Engineer: The target is a glutathione S-transferase N-terminal domain-containing protein from Pseudomonadota: MGTPCRILGKASSINVRKVLWTCEELDLSYQQEDWGSGFQSTHSPEFLALNPNAQVPVLIDDAGALWESNSICRYLANLHPGSGLLPIAPRARALVEQWMDWQGTQ

The starting design is an 80-residue minibinder: MRAKLRIFRRALRRERRRRRGGGSPRDERILEAAERALERNADSDYLGSILWVILLVLAEYFPDLAEEIMDEARELRRRR

Folding the sequences together gives this model.
Amino acid sequence: MGTPCRILGKASSINVRKVLWTCEELDLSYQQEDWGSGFQSTHSPEFLALNPNAQVPVLIDDAGALWESNSICRYLANLHPGSGLLPIAPRARALVEQWMDWQGTQ
Amino acid sequence: MRAKLRIFRRALRRERRRRRGGGSPRDERILEAAERALERNADSDYLGSILWVILLVLAEYFPDLAEEIMDEARELRRRR
């Protein structure tokens, strides 16, 4: 029942979609705001203060701004360990994380 | 979870059939690796985690396929 997190980024961005789908898997409420091409500029001073790389998505919650879609997805899963989405056991967790790391190097 | 596994397997089979004889070697490696992961984890306690992360990988390389999978998964939830 926490306060909905804010997700900055246009829904047509694949990396934004990854975060939104993770919220769906976790049954989380969120507030999506349109940023990026065709909407608010990611090069504005306001956005650059949140992500110096000028890229969506950005997650904002009580702890502040977080960027990088796979990092956001892992963070959300870690906040909800009862979901089972990201394993706690080291070997099982590594098997999941290798896919995310492999994706980043392809 | 079994119904979701079937959604992923059907979608991957459709995509590989569509690309037969025409896909890039990288694309074939990704789709094959995804299918193998589903086979290896079909009875695993971590199947849900594997399905989730495979969806994230597919989003990057096969965005239309990932959308198809999510659409079917949402439909499955609505029926329950």

Where do they meet?

Analyst: All structures and binding outcomes here are computed, and none is measured. Binder helix 3 lies across a largely nonpolar target surface that includes W21, C73, L85, L86, W99 and M100. Helix 2 reaches the target's W99 and W102, while helix 4 meets its W21 and the charged R17 and E24.

Engineer: What happens with E60Y and R77K?

Analyst: That variant ranks worse than the start, which remains the running best. In helix 3, Y60 keeps the glutamate's contact with target Q103 and adds I14. In helix 4, K77 trades a salt bridge with target E24 for one with D27 and a hydrogen bond to E24's backbone. Binder L56 loses its backbone hydrogen bond to target Q103, and binder A59 leaves target K18, losses that may outweigh the gains.

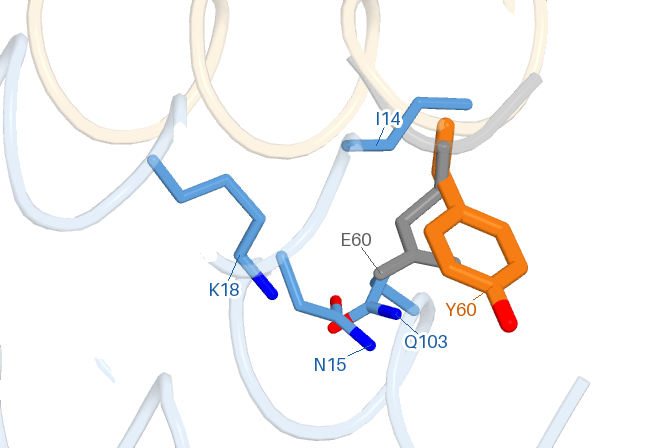
E60Y is shown near target I14, K18 and Q103, with the old side chain gray, the new one orange and target residues blue. Only one of the repeated predictions is pictured each time, with dashes for its possible hydrogen bonds; the text follows the consensus of the predictions, so the two can differ.

Engineer: How about V57I with M70Q?

Analyst: The pair is predicted to stabilize the complex and becomes the running best. In helix 3, valine touches only target W99, whereas the larger isoleucine also reaches W102 and Q103. In helix 4, glutamine stays against target W21 and turns methionine's packing with E24 into a hydrogen bond. Either fuller packing or a better polar match could be responsible.

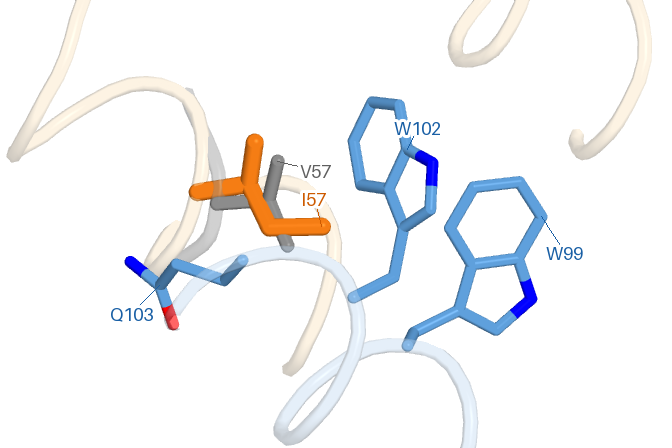
V57I is shown with target W99, W102 and Q103.

Engineer: And adding G48R and A59I, both in helix 3?

Analyst: They are expected to enhance affinity, and both carry forward. Glycine has no lasting contact, but R48 forms a salt bridge with target E25, hydrogen-bonds to the backbones of E25 and S83, and rests on L85. I59 extends alanine's contact with target W21 to I14, R17 and K18, whose side chains all offer nonpolar carbon. Both seem to fill unused space, though their contributions cannot be separated.

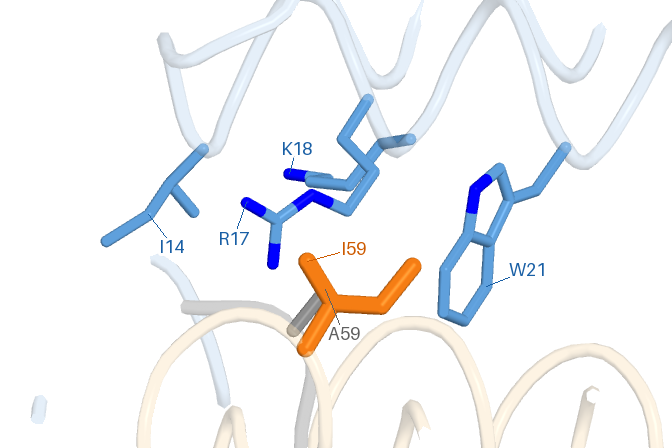
A59I appears among target I14, R17, K18 and W21.

Engineer: What do I59M and Q70N do?

Analyst: They are expected to hurt, so neither is kept. Methionine touches the same target residues as isoleucine, but its flexibility may cost more on binding. The binder's shorter N70 keeps target W21 while losing the hydrogen bond to E24, and binder R77 loses its salt bridge to that glutamate too.

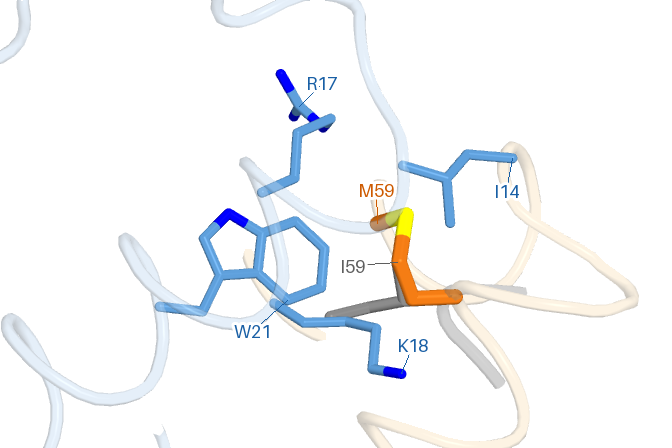
I59M is drawn with target I14, R17, K18 and W21.

Engineer: What about Y61F alone, in helix 3?

Analyst: It ranks about the same, and the running best stands. Removing the hydroxyl removes a hydrogen bond to the backbone of target Q103, while the ring still lies against Q106. That bond apparently adds little.

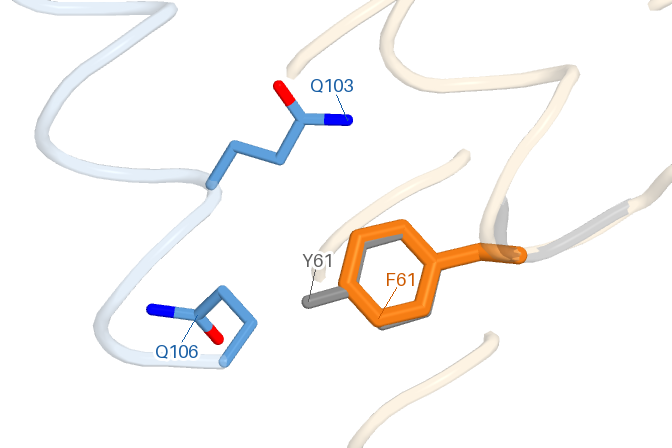
Y61F is shown beside target Q103 and Q106.

Engineer: And L55V, in the same helix?

Analyst: Predicted affinity is essentially unchanged, and leucine stays. Both side chains touch target W21, so the smaller nonpolar group seems sufficient.

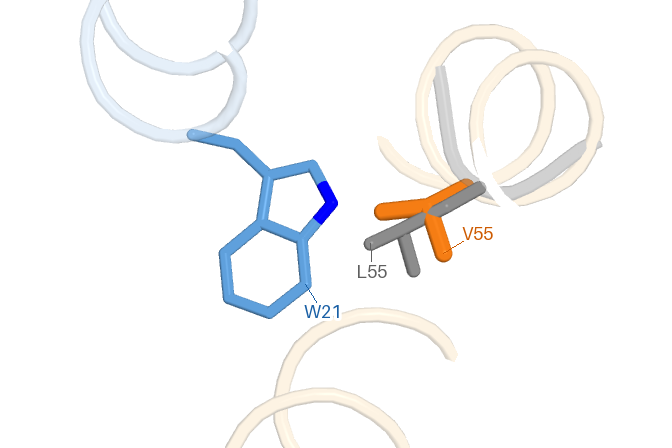
L55V appears next to target W21.

Engineer: How do R48H and W52S fare?

Analyst: By the model, this variant is far less likely to bind, and it is dropped. From helix 3, W52 hydrogen-bonds to target T22 and nestles against T22, C73, L85, L86 and M100. Serine touches only target W21 and L85, probably leaving a nonpolar hollow unfilled. H48 still hydrogen-bonds to target E25 and S83 but lacks the salt bridge, so both substitutions may contribute.

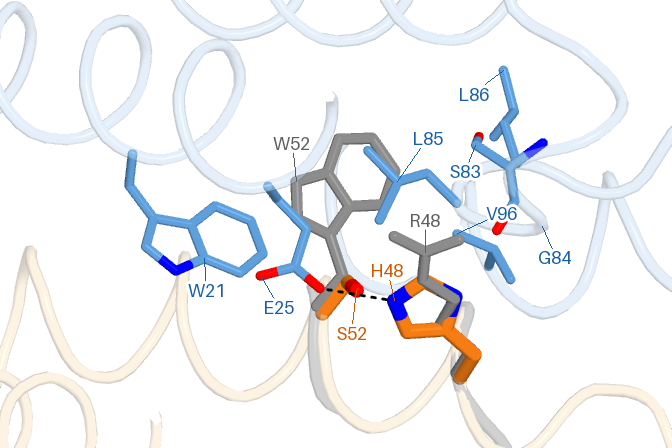
W52S and R48H are shown with target W21, E25, S83, L85 and L86.

Engineer: What about R48V with Q70L?

Analyst: Together they are predicted to destabilize the complex greatly, and neither carries forward. V48 merely touches target G84, giving up arginine's salt bridge and backbone hydrogen bonds. L70 keeps target W21 but cannot hydrogen-bond to E24, which also loses its salt bridge with binder R77. Nonpolar side chains seem poorly suited to this acidic edge.

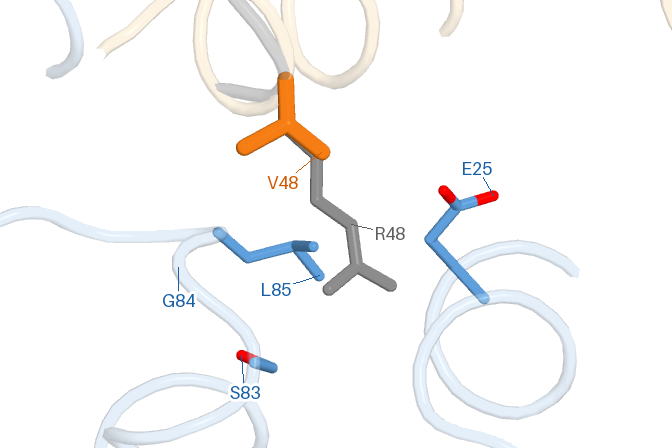
R48V is drawn near target E25, S83, G84 and L85.

Engineer: And L56V with A66I?

Analyst: That ranks far worse, leaving the running best in place. In helix 3, V56 retains leucine's contacts with target K18 and Q103 but no longer reaches C73. In helix 4, I66 loses alanine's contact with target W21 despite being larger. Binder A37, W52 and E60 also lose contacts, suggesting that the new branched side chains disturb how the helices sit.

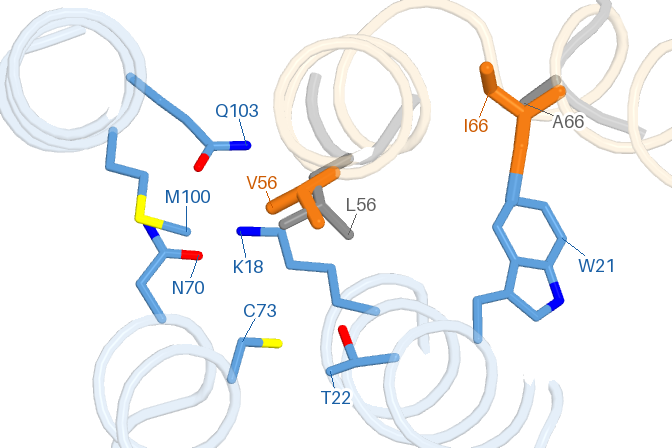
L56V and A66I appear with target K18, W21, C73 and Q103.

Engineer: What comes of L56A and Y61F?

Analyst: They are expected to reduce affinity and are not kept. A56 loses leucine's contact with target C73, and F61 again loses the bond to target Q103. Since Y61F alone changes little, shortening L56 is the likelier cause.

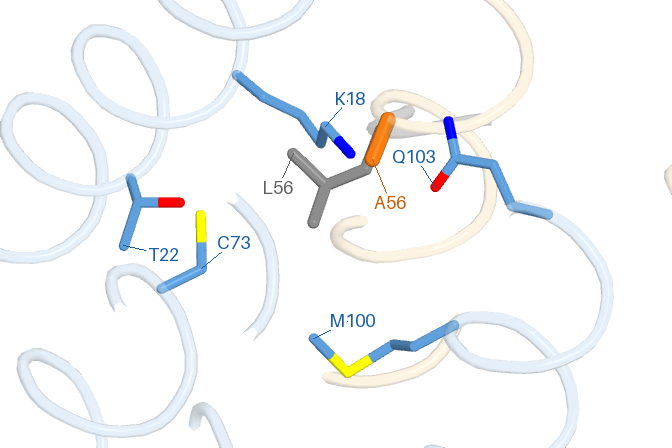
L56A is shown with target K18, C73 and Q103.

Engineer: How does A73L, in helix 4, compare?

Analyst: It ranks better and becomes the running best. Alanine makes no persistent contact, whereas leucine reaches target W21, plausibly covering more of its ring. Elsewhere, binder A33 and E60 gain contacts with target W102 and Q103 respectively, while binder K4 loses its salt bridge to target E25.

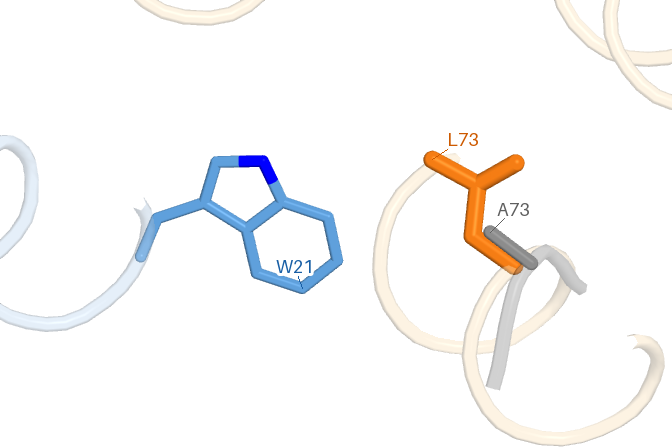
A73L is drawn beside target W21.

Engineer: What about A37H and R77Q?

Analyst: The model makes this variant less likely to bind, so it is set aside. In helix 2, H37 adds a hydrogen bond to alanine's packing against target W99. However, Q77 loses the salt bridge to target E24, and binder A33, S49 and V53 each lose some packing. The missing charge or histidine's bulk could explain it.

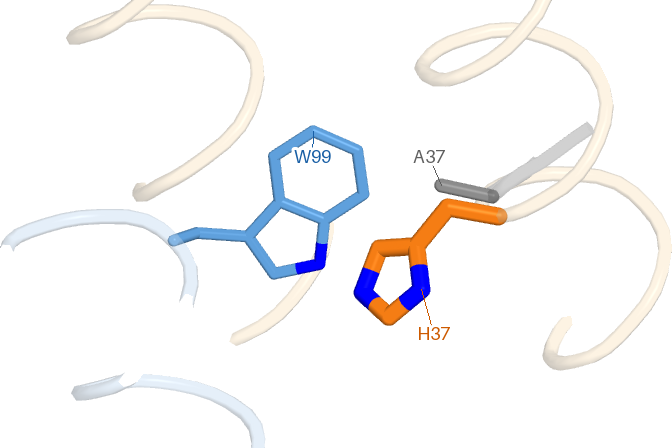
A37H appears beside target W99.

Engineer: And W52L by itself?

Analyst: It is expected to reduce affinity sharply, so tryptophan stays. Leucine retains only target L85, losing T22, C73, L86 and M100 along with the hydrogen bond. This single substitution suggests that being nonpolar is not enough here: the site favors the indole's breadth and perhaps its hydrogen-bond donor.

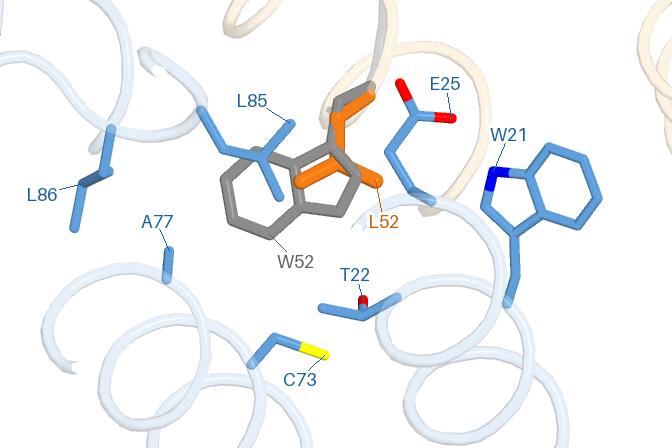
W52L is shown with target T22, C73, L85 and L86.

Engineer: What do K4R and S49G do?

Analyst: They leave the ranking about level and are not adopted. In helix 1, R4 regains the salt bridge to target E25 that lysine now lacks. In helix 3, serine hydrogen-bonds to the backbones of target G84 and L85 and touches P87 and V96, whereas glycine only grazes G84, L85 and V96. New packing, including binder Y46 on target L95 and binder I50 on target V96, may compensate.

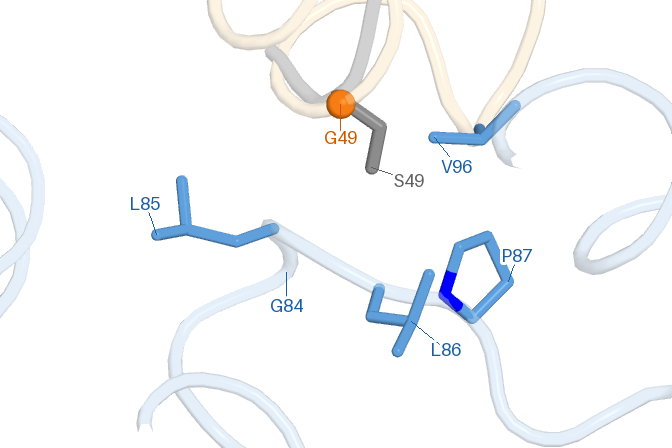
S49G is drawn with target G84, L85, P87 and V96.

Engineer: And S49G paired with A34L?

Analyst: No clear change in stability is predicted, so the running best holds. In helix 2, L34 reaches target W99, which alanine does not, but binder I54 loses that contact. Glycine again gives up serine's hydrogen bonds, while binder Y46 and I50 make the same new contacts. The exchanges may roughly cancel.

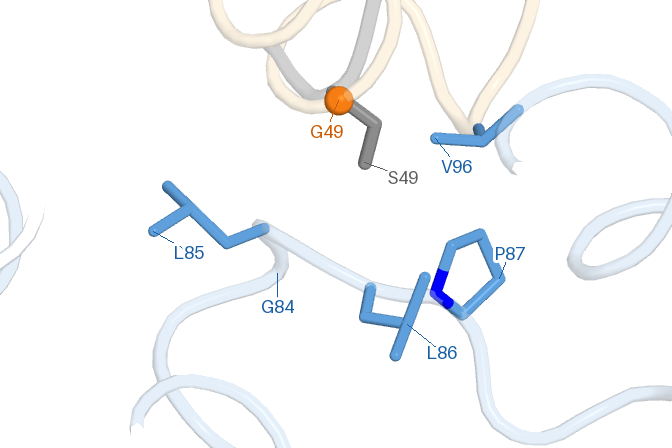
S49G appears near target G84, L85, P87 and V96.

Engineer: What does Y61F do now that L73 is present?

Analyst: It again ranks about the same, and tyrosine remains. The ring still meets target Q106, and the lost hydrogen bond to Q103 looks dispensable in this background too.

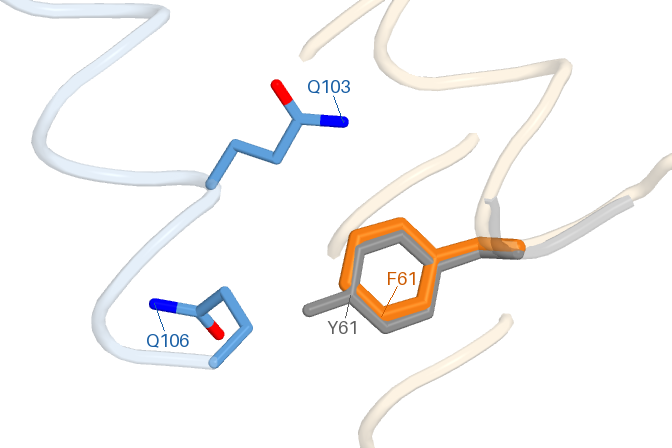
Y61F is drawn with target Q103 and Q106.

Engineer: Which design is best overall?

Analyst: The one carrying G48R, V57I, A59I, M70Q and A73L. It ranks far better than the start, and its interface is predicted with confidence: MRAKLRIFRRALRRERRRRRGGGSPRDERILEAAERALERNADSDYLRSILWVILLILIEYFPDLAEEIQDELRELRRRR

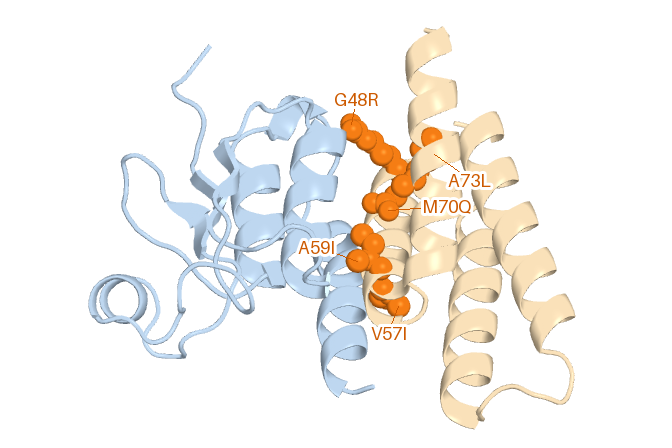
The whole final complex is shown with the target pale blue, the binder pale orange and side chains that differ from the start as orange spheres.

Engineer: So what does this target want from a binder?

Analyst: The predictions favor a well-filled nonpolar core on helix 3. The clearest case is binder W52, spanning the target surface from T22 to M100, followed by L56, long enough to reach target C73. Leucine at binder position 73 is favored against target W21. Isoleucines at binder positions 57 and 59 appear to suit target W99 and W21 respectively, though each arrives with another substitution.

Around that core, the predictions favor polar partners for target E24 and E25: arginine at binder positions 48 and 77 and glutamine at 70, again on evidence from paired substitutions. In the final model, Q70 hydrogen-bonds to target R17 instead, while binder R74 and R77 pair with E24. Binder position 55 tolerates valine, 61 tolerates phenylalanine, and 49 accepts glycine in both pairings.

The predictions argue against shrinking binder W52 or L56, or removing the partners of the acidic edge. Extra bulk at binder positions 37, 60 and 66 also warrants caution, since it appears only in pairs that rank worse.